Scientist: The target is a sterol-binding protein from Actinomycetes: MADVEDVRAALDQVVATLDDVDDATRARIPDIAVAALVRDHSLAVAADLRGGRLTDVRDVDLVAFRAARLRLTMDSDVLLDLVEGRLSFGRAWARGRVKVDAHLRDLFLLRSFL

The starting binder is a nanobody, numbered sequentially along its chain: QVQLVESGGGSVQAGGSLRLSCAASGYTSGIFLMGWFRQAPGKEREGVAALLVQTGITYYADSVKGRFTVSLDNAKNTVYLQMNSLKPEDTALYYCAAIVLPGYTGGRDVAYDYWGQGTQVTVSA

Where do they meet?

Colleague: On a largely helical surface including the target's W93, A94, F108 and R111, which the binder reaches with its three CDR loops and some framework. Every structure and outcome here is computed, and none comes from measurement.

Scientist: The first round mutates the binder from L to W at position 52 and V to Q at position 110. What happens?

Colleague: The modelled interaction gets much weaker, and no reliable pose emerges. In CDR2, L52 rests against the target's W93, while V110 in CDR3 has no stable contact. Tryptophan may be too bulky, but the mutations can't be separated.

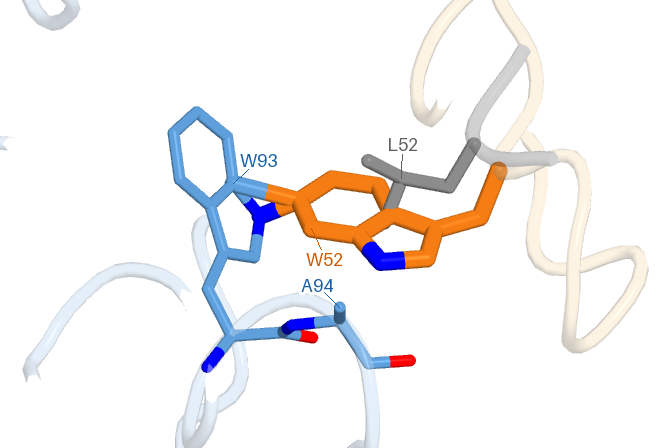
L to W at position 52 beside target W93 and A94, with the old side chain gray, the new orange and the target blue, as in all close-ups. The close-ups each come from a single predicted structure, whose polar contacts are dashed; the description keeps to bonds found in a majority of the models.

Scientist: What about F to K at position 32 with Y to F at position 104?

Colleague: That is a poorer predicted binder. CDR1's F32 covers the target's W93, A94 and L114, and lysine loses them all, probably because charge suits this greasy patch badly. The binder's F104 leans more firmly on target R91, without compensating.

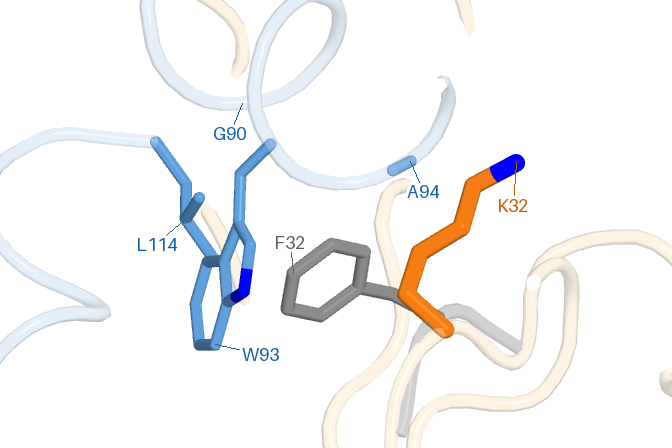
F to K at position 32, with target G90, W93, A94 and L114.

Scientist: And Y to D at position 59 with L to Q at position 101?

Colleague: Binding is predicted to diminish sharply, leaving no trustworthy pose. CDR2's Y59 hydrogen-bonds to the target's W93 and V100 backbone and nestles against L104 and L107. CDR3's L101 meets target G90 and L114. Both replacements put polar groups where hydrophobic packing belongs, so either could be responsible.

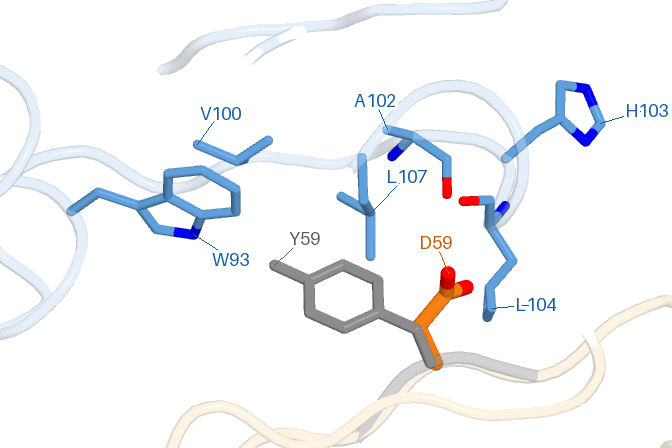
Y to D at position 59, overlaid on the earlier pose, with target W93, V100, L104 and L107.

Scientist: Suppose it's Y to V at position 59, with G to Y at position 103?

Colleague: Far inferior by the score, again with no dependable pose. Valine is hydrophobic but lacks tyrosine's reach and hydroxyl. G103, in CDR3, only grazes target R91 beforehand.

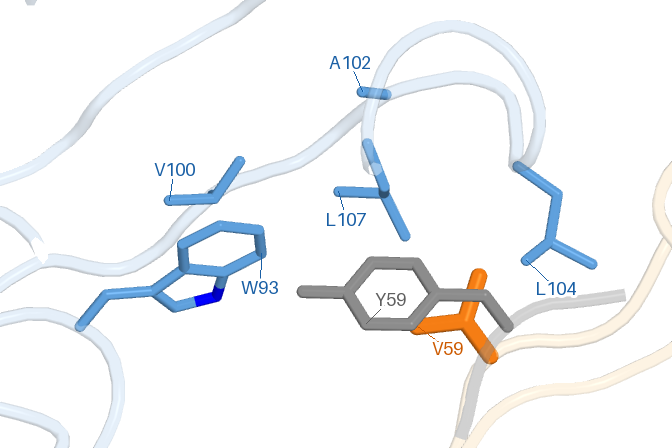
Y to V at position 59, with target W93, V100, L104 and L107.

Scientist: How does G to Y at position 103 fare with G to F at position 106?

Colleague: The modelled interaction is about unchanged. The binder's Y103 still just brushes target R91, and CDR3 position 106 stays disengaged. Since Y103 is tolerated here, valine probably explains the previous round.

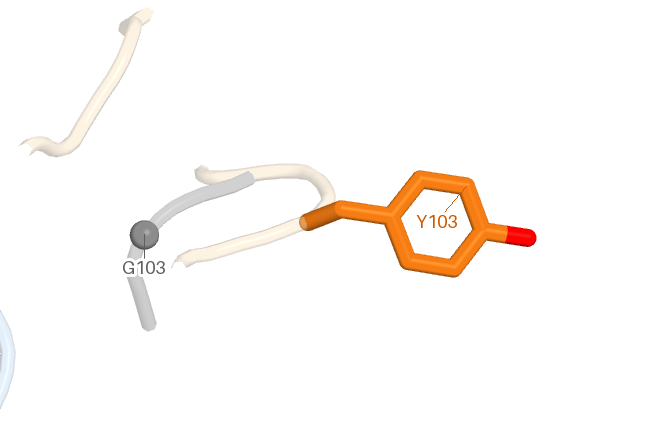
G to Y at position 103, the old binder overlaid on the new pose, with no target residue near enough to draw.

Scientist: Then G to N at position 106 and G to Q at position 107?

Colleague: They come out level by the score. Neither glycine has a lasting contact, and the binder's Q107 merely skims target S88. This stretch seems peripheral, and the starting design remains the best so far.

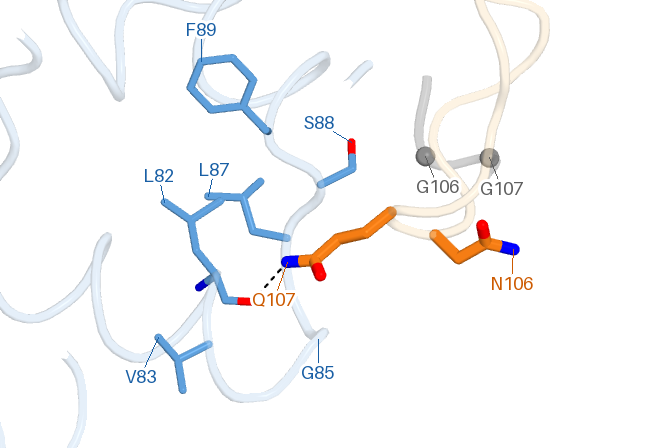
G to N at position 106 and G to Q at position 107, the old binder overlaid on the new pose, with target residues including S88 and F89.

Scientist: What of Y to T at position 59 with Y to F at position 104?

Colleague: The modelled interaction gets weaker. Threonine keeps contact with the target's L104 and L107 but loses both hydrogen bonds, and the binder's position 104 loses its faint touch on R91. Either might contribute.

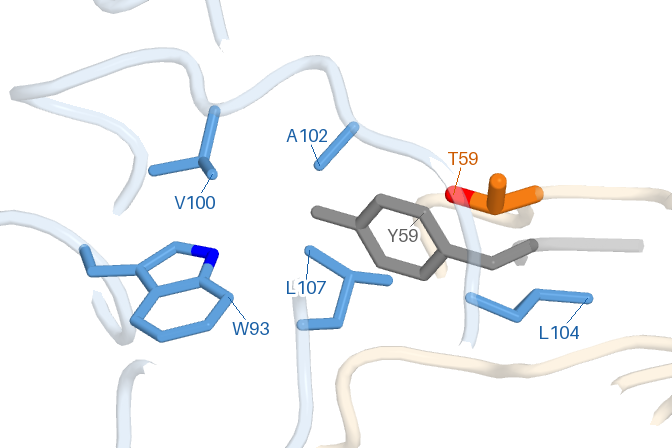
Y to T at position 59, with target W93, V100, L104 and L107.

Scientist: And Y to H at position 59 alone?

Colleague: Predicted binding stays about the same. Histidine also loses both hydrogen bonds while meeting target L104 and L107. Those bonds therefore look dispensable, and a ring filling the space may matter more. Y59 stays.

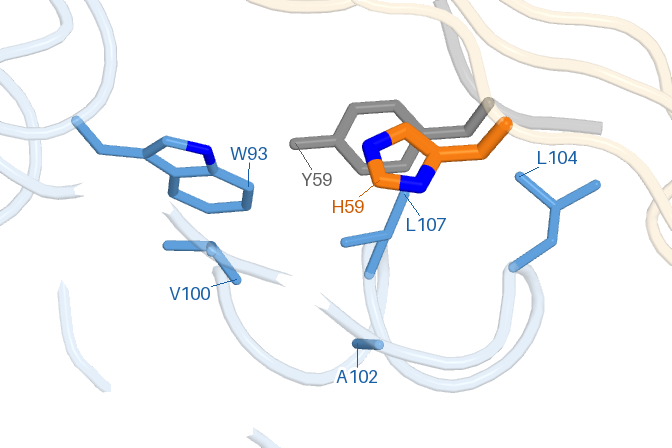
Y to H at position 59, with target W93, V100, L104 and L107.

Scientist: What does D to L at position 113 do?

Colleague: It gives a better predicted binder and becomes the best design so far. CDR3's D113 lies against the target's F108 and forms a salt bridge with R111. Leucine gives up the bridge but packs against both, and the binder's F32 gains target G90. Presumably a hydrocarbon suits the aromatic ring and arginine's stem better than a charge does.

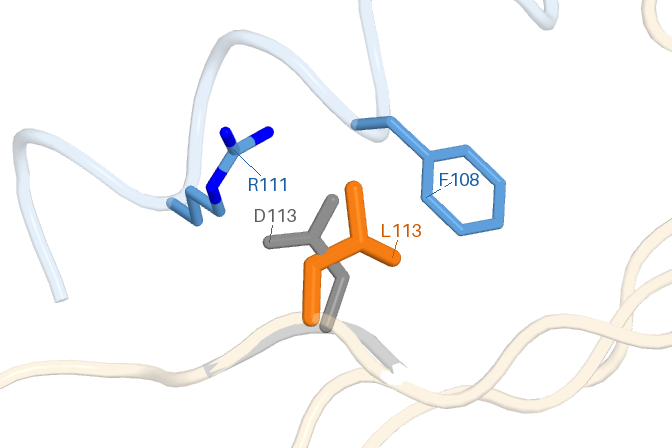
D to L at position 113, with target F108 and R111.

Scientist: Building on that, L to I at position 52 and A to G at position 111?

Colleague: The pair is predicted to diminish binding. Isoleucine adds target A94 to the W93 contact, but in CDR3, losing alanine's methyl loosens packing on target R111 and L114. The binder's F32 also loses G90, and Y59 its hydrogen bond to W93, suggesting a disturbed fit.

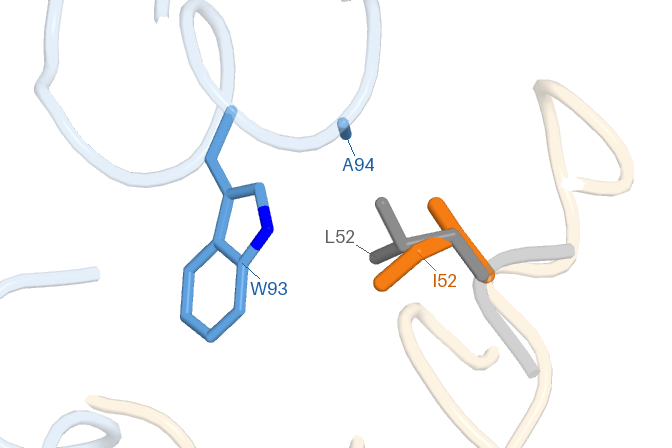
L to I at position 52, with target W93 and A94.

Scientist: How about F to P at position 32 with L to N at position 101?

Colleague: Inferior by the score. Proline only grazes target A94, and asparagine lets go of target L114. The binder's I99 picks up L114, but apparently can't replace two hydrophobic side chains.

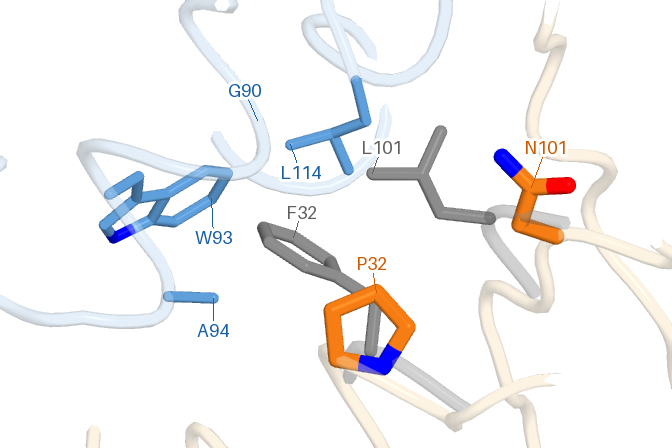
F to P at position 32 and L to N at position 101, with target G90, W93, A94 and L114.

Scientist: And F to H at position 32 with Y to S at position 112?

Colleague: The modelled interaction gets stronger, so both carry forward. Histidine's ring keeps target W93, A94 and L114, though not G90. In CDR3, serine brushes target R111 where tyrosine has no steady contact, V110 gains target R28, and A111 loses R111. The loop may be resettling, but neither mutation can claim the credit alone.

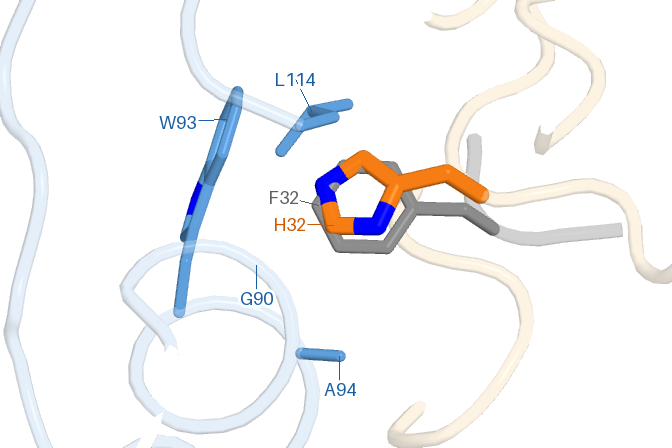
F to H at position 32, with target G90, W93, A94 and L114.

Scientist: What about S to G at position 29 and Q to E at position 54?

Colleague: They are predicted to boost binding, making this the best design so far. In CDR2, glutamate keeps glutamine's contact with target A94 and adds packing and a salt bridge with R95. The binder's H32 gains G90, and L52 gains A94. Charge pairing is a plausible cause, though CDR1 position 29, uninvolved before and after, could act indirectly.

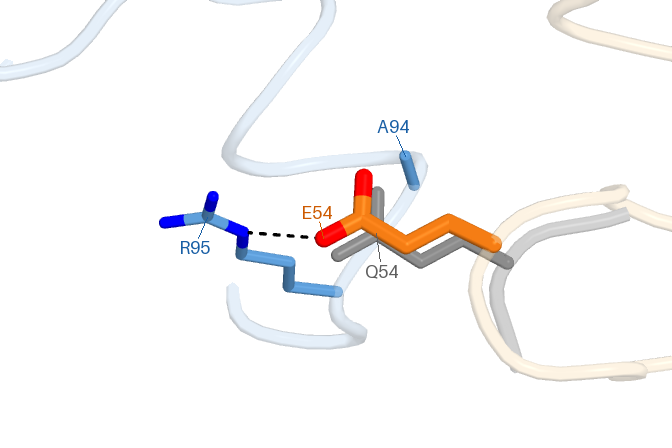
Q to E at position 54, with target A94 and R95.

Scientist: Take Y to A at position 59 with V to I at position 110.

Colleague: A much poorer predicted binder results, with no credible pose. Alanine removes the ring lying against target L104 and L107, echoing the other small replacements. The binder's V110 now contacts target R28, however, so isoleucine could contribute.

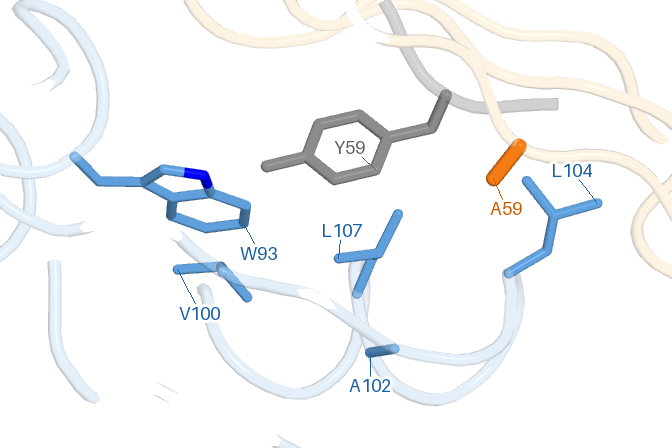
Y to A at position 59, with target W93, V100, L104 and L107.

Scientist: And H to F at position 32 with G to R at position 56?

Colleague: Essentially a tie by the score, so neither is kept. Phenylalanine covers the same target residues as histidine, CDR2 position 56 stays unengaged, and the binder's L52 loses A94. Either ring seems to serve.

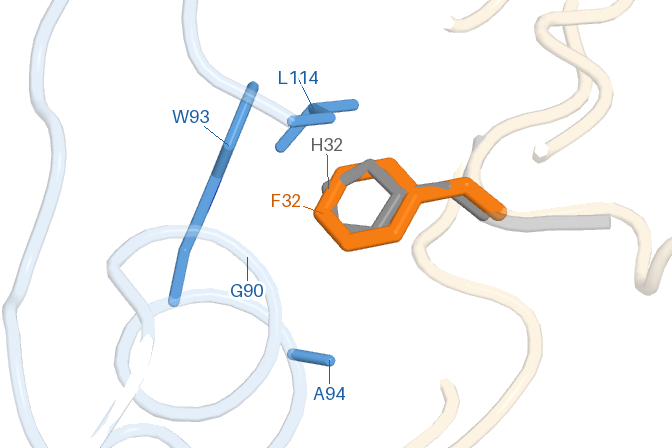
H to F at position 32, with target G90, W93, A94 and L114.

Scientist: What about A to L at position 97 with L to W at position 101?

Colleague: The modelled interaction gets far weaker. CDR3's A97 touches target F108, whereas leucine doesn't, and tryptophan trades target L114 for R91. The binder's L33 also loses L107 and F108, and H32 loses G90. The added bulk may push the surfaces apart.

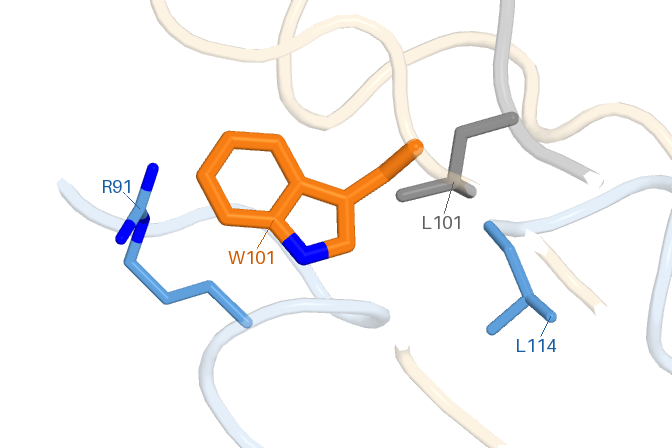
L to W at position 101, with target R91 and L114.

Scientist: Which design is best overall?

Colleague: The one with G29, H32, E54, S112 and L113, a far better predicted binder than the start, with a confidently modelled interface: QVQLVESGGGSVQAGGSLRLSCAASGYTGGIHLMGWFRQAPGKEREGVAALLVETGITYYADSVKGRFTVSLDNAKNTVYLQMNSLKPEDTALYYCAAIVLPGYTGGRDVASLYWGQGTQVTVSA

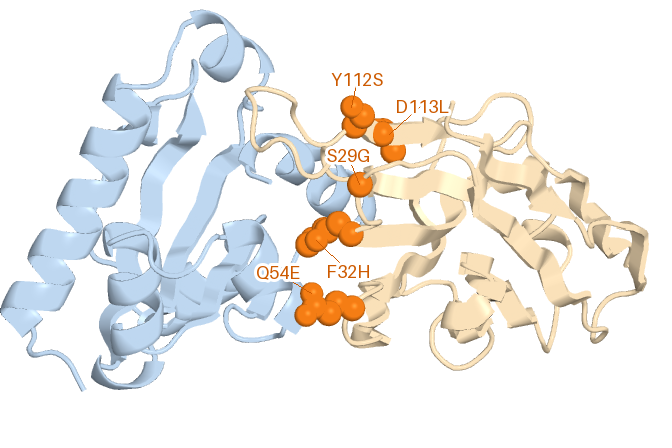
The final complex, target pale blue and binder pale orange, with side chains that differ from the start as orange spheres.

Scientist: So what does this target want?

Colleague: The predictions favor a ring at binder position 32, over target W93, A94 and L114, and another at 59, against L104 and L107. Target F108 wants hydrophobic company, supplied by the binder's L33, F37, A50, A97, I99 and L113, with leucine preferred to aspartate at 113. At the edges, the binder's E54 pairs with target R95, and its R108 with D22.

Though mostly from paired mutations, the predictions also favor keeping leucine at 52 and 101 and alanine at 97 and 111. They argue against lysine or proline at 32, small side chains at 59, polar ones at 101, and extra bulk at 52, 97 or 101.